Fitting a minibinder to a RelE/StbE family toxin

How does a small helical protein hold on to a surface where lysines and arginines crowd around hydrophobic patches? Opposite charges attract, but pairing them means displacing water, and nearby nonpolar side chains need partners too. That is the problem posed by this site on a RelE/StbE family addiction module toxin from Leptotrichia wadei.

Target sequence: MKYKVIIREKAEKQLNKLDNSIKLKIMRYIKQNLNETDNPKKFGKALRYNLKGFWRYQVENYRIIAKIEESELFILVVQINKRDKIYI

Starting binder, 83 residues: QEINDDEYDDEMDELIEKQFGDLLQKNFKNILALIRLKRSEKKDSRRRRRRIRRIRRRIEKFDEKIDKQFKKVPKKAKKELKQ

A model of the two together, with the target as the first chain:
Amino acid sequence: MKYKVIIREKAEKQLNKLDNSIKLKIMRYIKQNLNETDNPKKFGKALRYNLKGFWRYQVENYRIIAKIEESELFILVVQINKRDKIYI
Amino acid sequence: QEINDDEYDDEMDELIEKQFGDLLQKNFKNILALIRLKRSEKKDSRRRRRRIRRIRRRIEKFDEKIDKQFKKVPKKAKKELKQ
């Protein structure tokens, strides 16, 4: 079974604010590792507590927060933030 | 003061889980509703457009709250590390 990635509007806006080189790396990561995958958990870490079902992925200095919806076979990318000790 | 990358990432994950979990989960329900509504093949109507705008407004309110909390996280962590 294969998952489809959906990138919500806020996450798309966050991507579009990035320099083109890092934006392309993040888009490539999503395409290669998350979209059309049968194993969406392979490279991520499960979040806990009230974020059960949410997963965190990392590309360079950025965190990708996504919800894996197994019943409908999609991965919803909800947020992309810089991972450094200083959030923007 | 210096912690390794794995410990930092674990601490940041826990902070997101504890401080943002309810907001993100509630906002996910709104985001999912919007996705399902936009995927509907029903004809475009004033009622459908109004419903889409209402859900988007709710999402924006949660996103504003989440963004404000993210701005506070690095400041609090800096203060604790300096002591």

All structures and binding outcomes here are computed, not measured. Each mutant is compared with the parent sequence, the best design so far. Residues are the binder's unless assigned to the target.

Problem: Y8, in the first helix, rests against target R83 and D84 and hydrogen-bonds to the R83 backbone. What does Y8A do to binding?

Solution: Predicted binding is essentially unchanged. Alanine makes no lasting contact, so the ring seems dispensable, although a new salt bridge from R39 to target E72 may compensate.

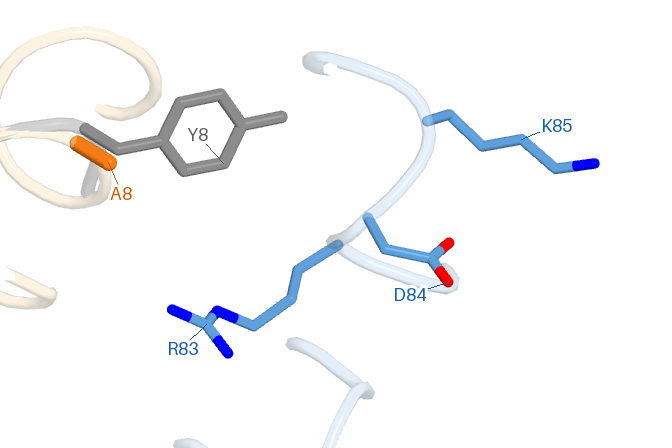
Y8A near target R83, D84 and K85, with the old side chain gray, the new one orange and target residues blue. Each close-up shows one of several predicted models, with close polar atoms joined by dashes; the text follows the consensus of the predictions, so the two can differ.

Problem: Q25 hydrogen-bonds to the backbone of target N50. Does the Q25K mutant outperform the parent sequence?

Solution: No, they are predicted to bind alike. Lysine leans on target N50 without that bond, and D22 loses its own bond there, suggesting that neither is essential.

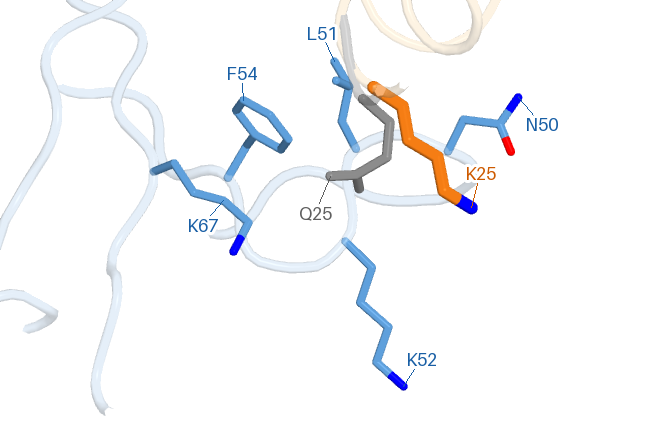
Q25K near target N50, L51 and K52.

Problem: D63, in the second helix, forms salt bridges with target R8 and K10. Does D63Y sacrifice binding strength?

Solution: Yes, the predicted loss is large. The mutant has no reliable modelled pose, so its contacts are unknown. Replacing a small acid with a bulky neutral ring plausibly costs both charge pairing and fit.

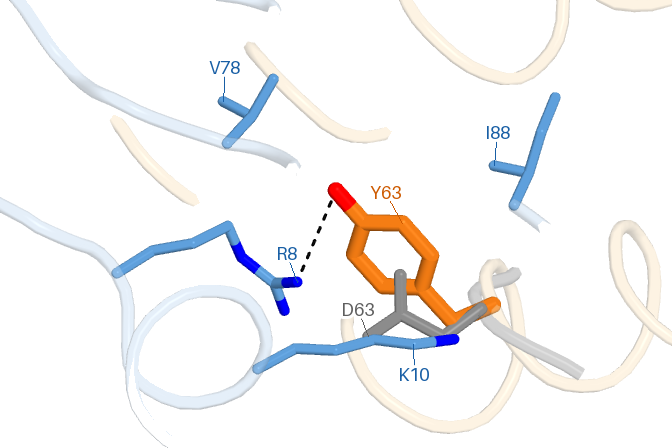
D63Y near target R8 and K10.

Problem: D13, in the first helix, pairs with target K45, R56 and R63 and touches L47. Would the D13A mutant bind any differently?

Solution: Yes, more weakly in the prediction. Alanine only grazes target L47, and the binder shifts, bringing D9 to target R56. The basic cluster probably misses its central counter-charge.

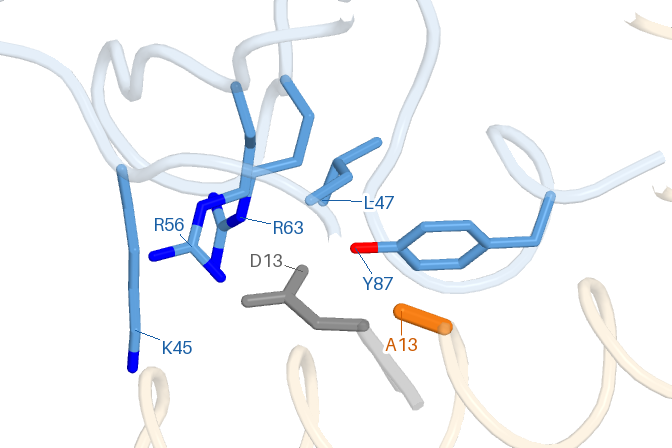
D13A near target K45, L47, R56 and R63.

Problem: N27 only brushes target R8. What does N27S do to binding?

Solution: It leaves predicted binding about the same. Serine makes equally faint contact, as fits a peripheral position.

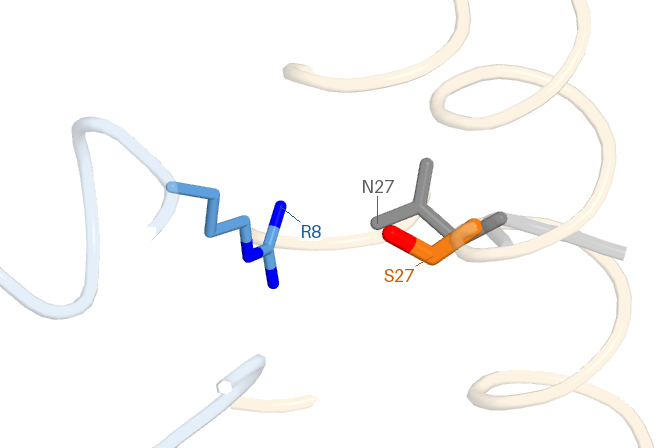
N27S beside target R8.

Problem: Q1, at the binder's tip, has no stable target contact. Does Q1D outperform the parent sequence?

Solution: No, their predicted binding is similar. Aspartate finds no partner either, and is probably too distant for its charge to help.

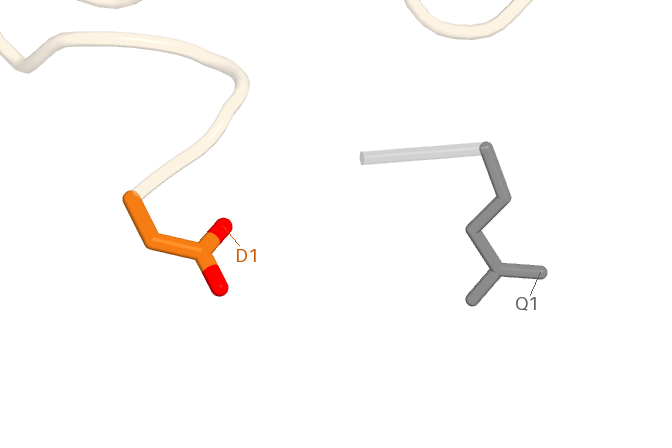
Q1D, with the old binder overlaid on the new pose and no target residue close enough to draw.

Problem: D9 hydrogen-bonds to target Q58 and forms salt bridges with target R63 and R83. Does D9N sacrifice strength?

Solution: No, predicted strength is preserved. Asparagine hydrogen-bonds to the same residues, so a neutral polar group appears sufficient here.

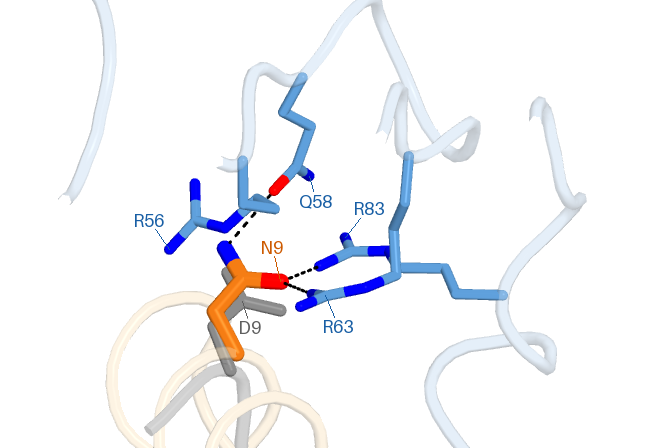
D9N among target Q58, R63 and R83.

Problem: E17 lies along target L47, R48 and Y49, with a salt bridge and a backbone hydrogen bond to R48. Would E17K bind any differently?

Solution: Yes, it is predicted to bind far more weakly. Lysine keeps only target Y49, the pose moves, and D13 loses target K45. Repulsion from target R48 likely dislodges this stretch of helix.

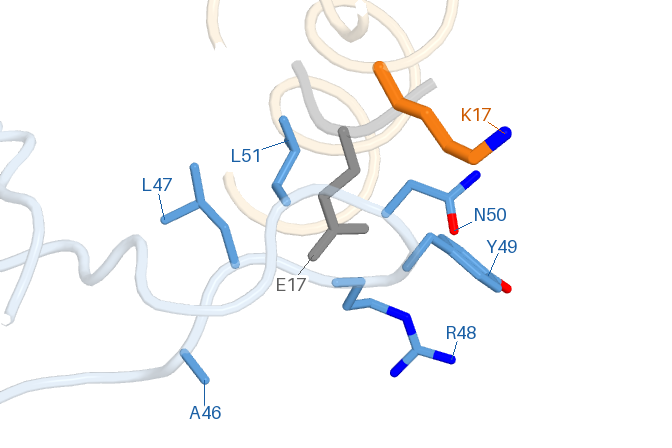
E17K near target L47, R48 and Y49.

Problem: V73, in the second helix, has no consistent target contact. What does V73A do to binding?

Solution: Predicted binding hardly changes. Alanine just grazes target I86, and there was apparently little to lose.

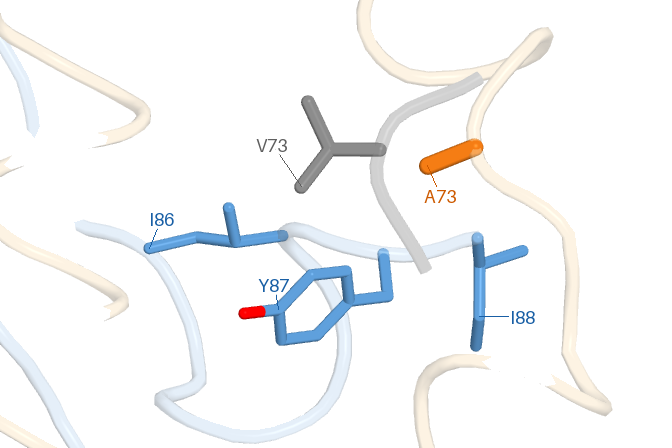
V73A near target I86, Y87 and I88.

Problem: Neighboring P74 sits against target I86. Does P74Q outperform the parent sequence?

Solution: Yes, it is predicted to bind better. Glutamine hydrogen-bonds to the backbone of target K85, while F70 and V73 settle onto target I86. Removing proline may also let the helix lie more comfortably. P74Q joins the parent sequence.

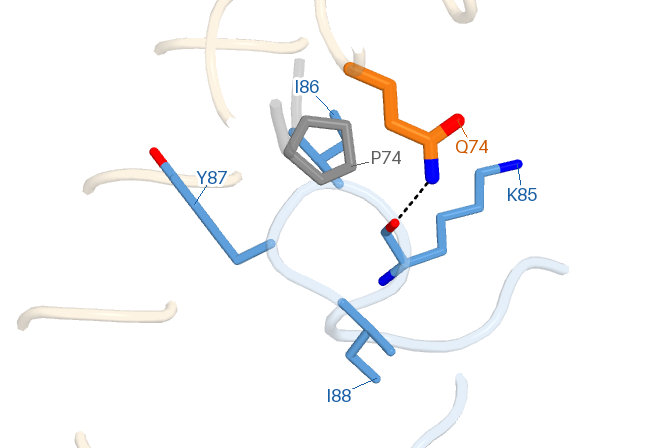
P74Q near target K85, I86, Y87 and I88.

Problem: In this parent sequence, D13 still pairs with target K45, R56 and R63. Does D13N sacrifice strength?

Solution: Yes, predicted strength falls sharply. Asparagine touches target R56 and hydrogen-bonds to R63, but the salt bridges disappear, and D10 swaps target K45 for R56. Since the shape is nearly unchanged, charge is the likely difference, in contrast to the tolerant position 9.

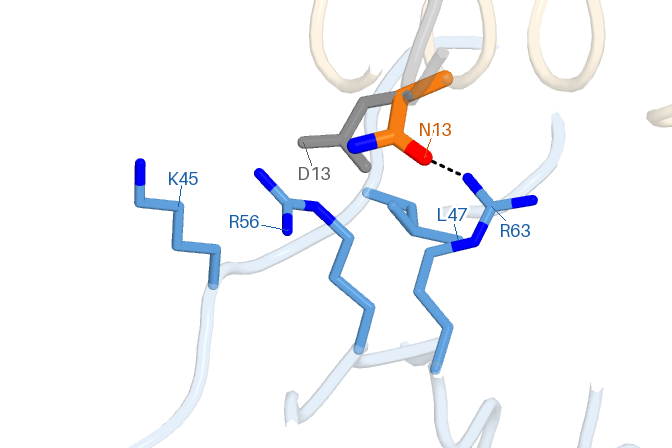
D13N near target K45, R56 and R63.

Problem: G21, in the first helix, lightly touches target N50 and L51. Would G21V bind any differently?

Solution: Yes, more weakly in the model. Valine only skims target N50, the binder shifts, and the salt bridges from D13 to target K45 and from E17 to target R48 break. A branched side chain may prevent the helix from approaching closely.

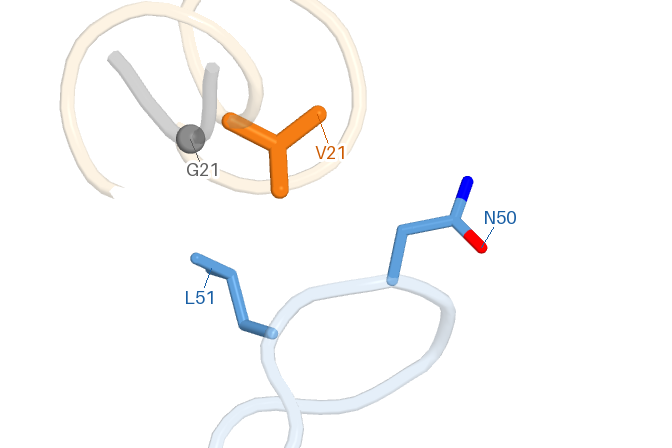
G21V beside target N50 and L51.

Problem: Q1 remains clear of the target. What does Q1L do to binding?

Solution: Predicted binding stays level. Leucine, like aspartate, finds nothing to hold, so this tip seems indifferent to chemistry.

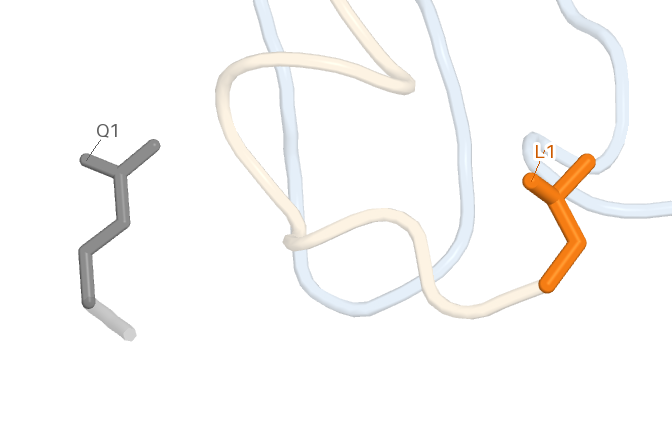
Q1L, with the old binder overlaid on the new pose and no target residue within drawing range.

Problem: I31, in the first helix, nestles against target R8 and L76. Does I31K outperform the parent sequence?

Solution: No, its predicted binding is much worse. Lysine keeps target L76 but loses R8, and D63 loses its salt bridge to target K10. A positive charge probably sits poorly between a leucine and an arginine.

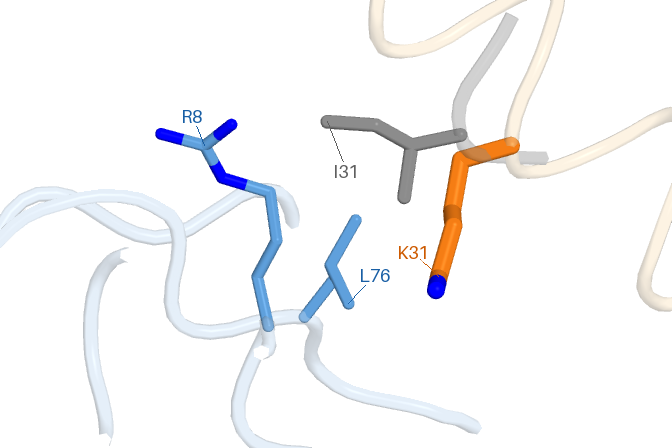
I31K beside target R8 and L76.

Problem: D13 touches target L47 as well as the K45, R56 and R63 cluster. Does D13V sacrifice strength?

Solution: Yes, predicted strength drops. Valine lies against target R56 with no charge to offer. Every D13 replacement tried points to a need for the acid, although the contacts do not explain why asparagine fares worst.

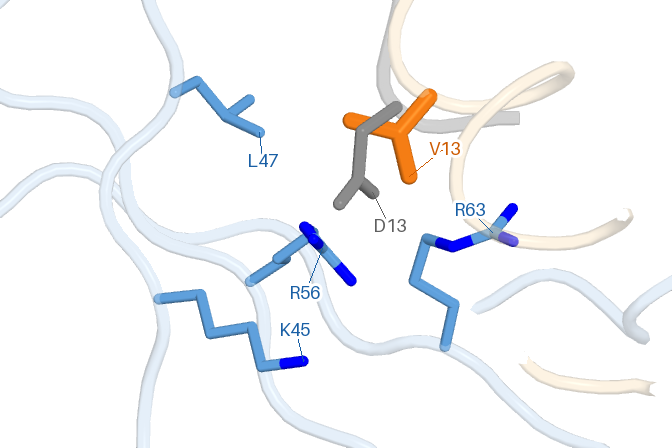
D13V near target K45, L47, R56 and R63.

Problem: D67, in the second helix, forms a salt bridge with target K10. Would D67E bind any differently?

Solution: Yes, more strongly in the prediction. Glutamate has no steady target contact, and D63 also loses its salt bridge to target K10. Elsewhere, Q74 gains target I86 and the I88 backbone, and Q25 bonds to the target K52 backbone. Glutamate's greater helix preference may help, but the local contacts do not explain the gain. D67E is kept.

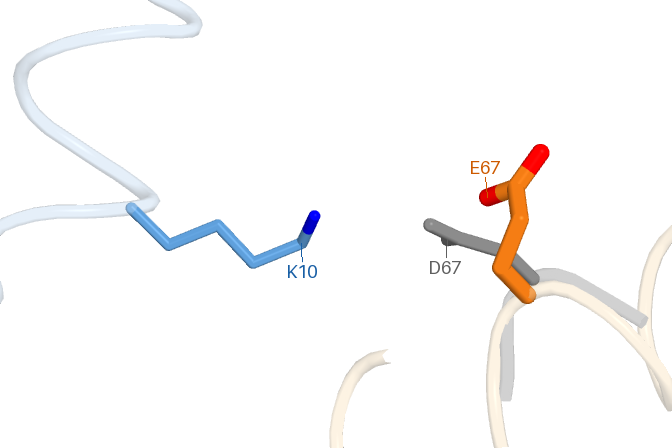
D67E near target K10.

The best design carries P74Q and D67E. It has a confidently modelled interface and is predicted to bind far better than the starting binder.

Final sequence: QEINDDEYDDEMDELIEKQFGDLLQKNFKNILALIRLKRSEKKDSRRRRRRIRRIRRRIEKFDEKIEKQFKKVQKKAKKELKQ

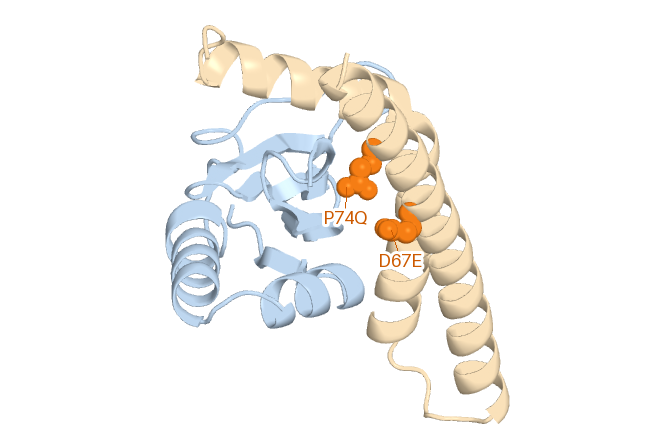
The final complex, with the target pale blue, the binder pale orange and side chains that differ from the start as orange spheres.

The predictions favor acids at particular places: D13 against target K45, R56 and R63, E17 against target R48, and D63 beside target R8 and K10. They also favor room at G21 and a hydrophobic side chain at I31. In the model, nearby F28, L32 and I35 cover the patch formed by target I6, F54, F74 and L76, though none was edited. Along the second helix, the preferred combination is glutamate at 67 and glutamine at 74, where it can reach the backbone of target K85 and I88.

Positions 1, 8, 9, 25, 27 and 73 tolerate the edits tried. The predictions argue against neutralizing position 13, placing a positive charge at 17 or 31, and adding bulk at 21 or, less certainly as to cause, at 63.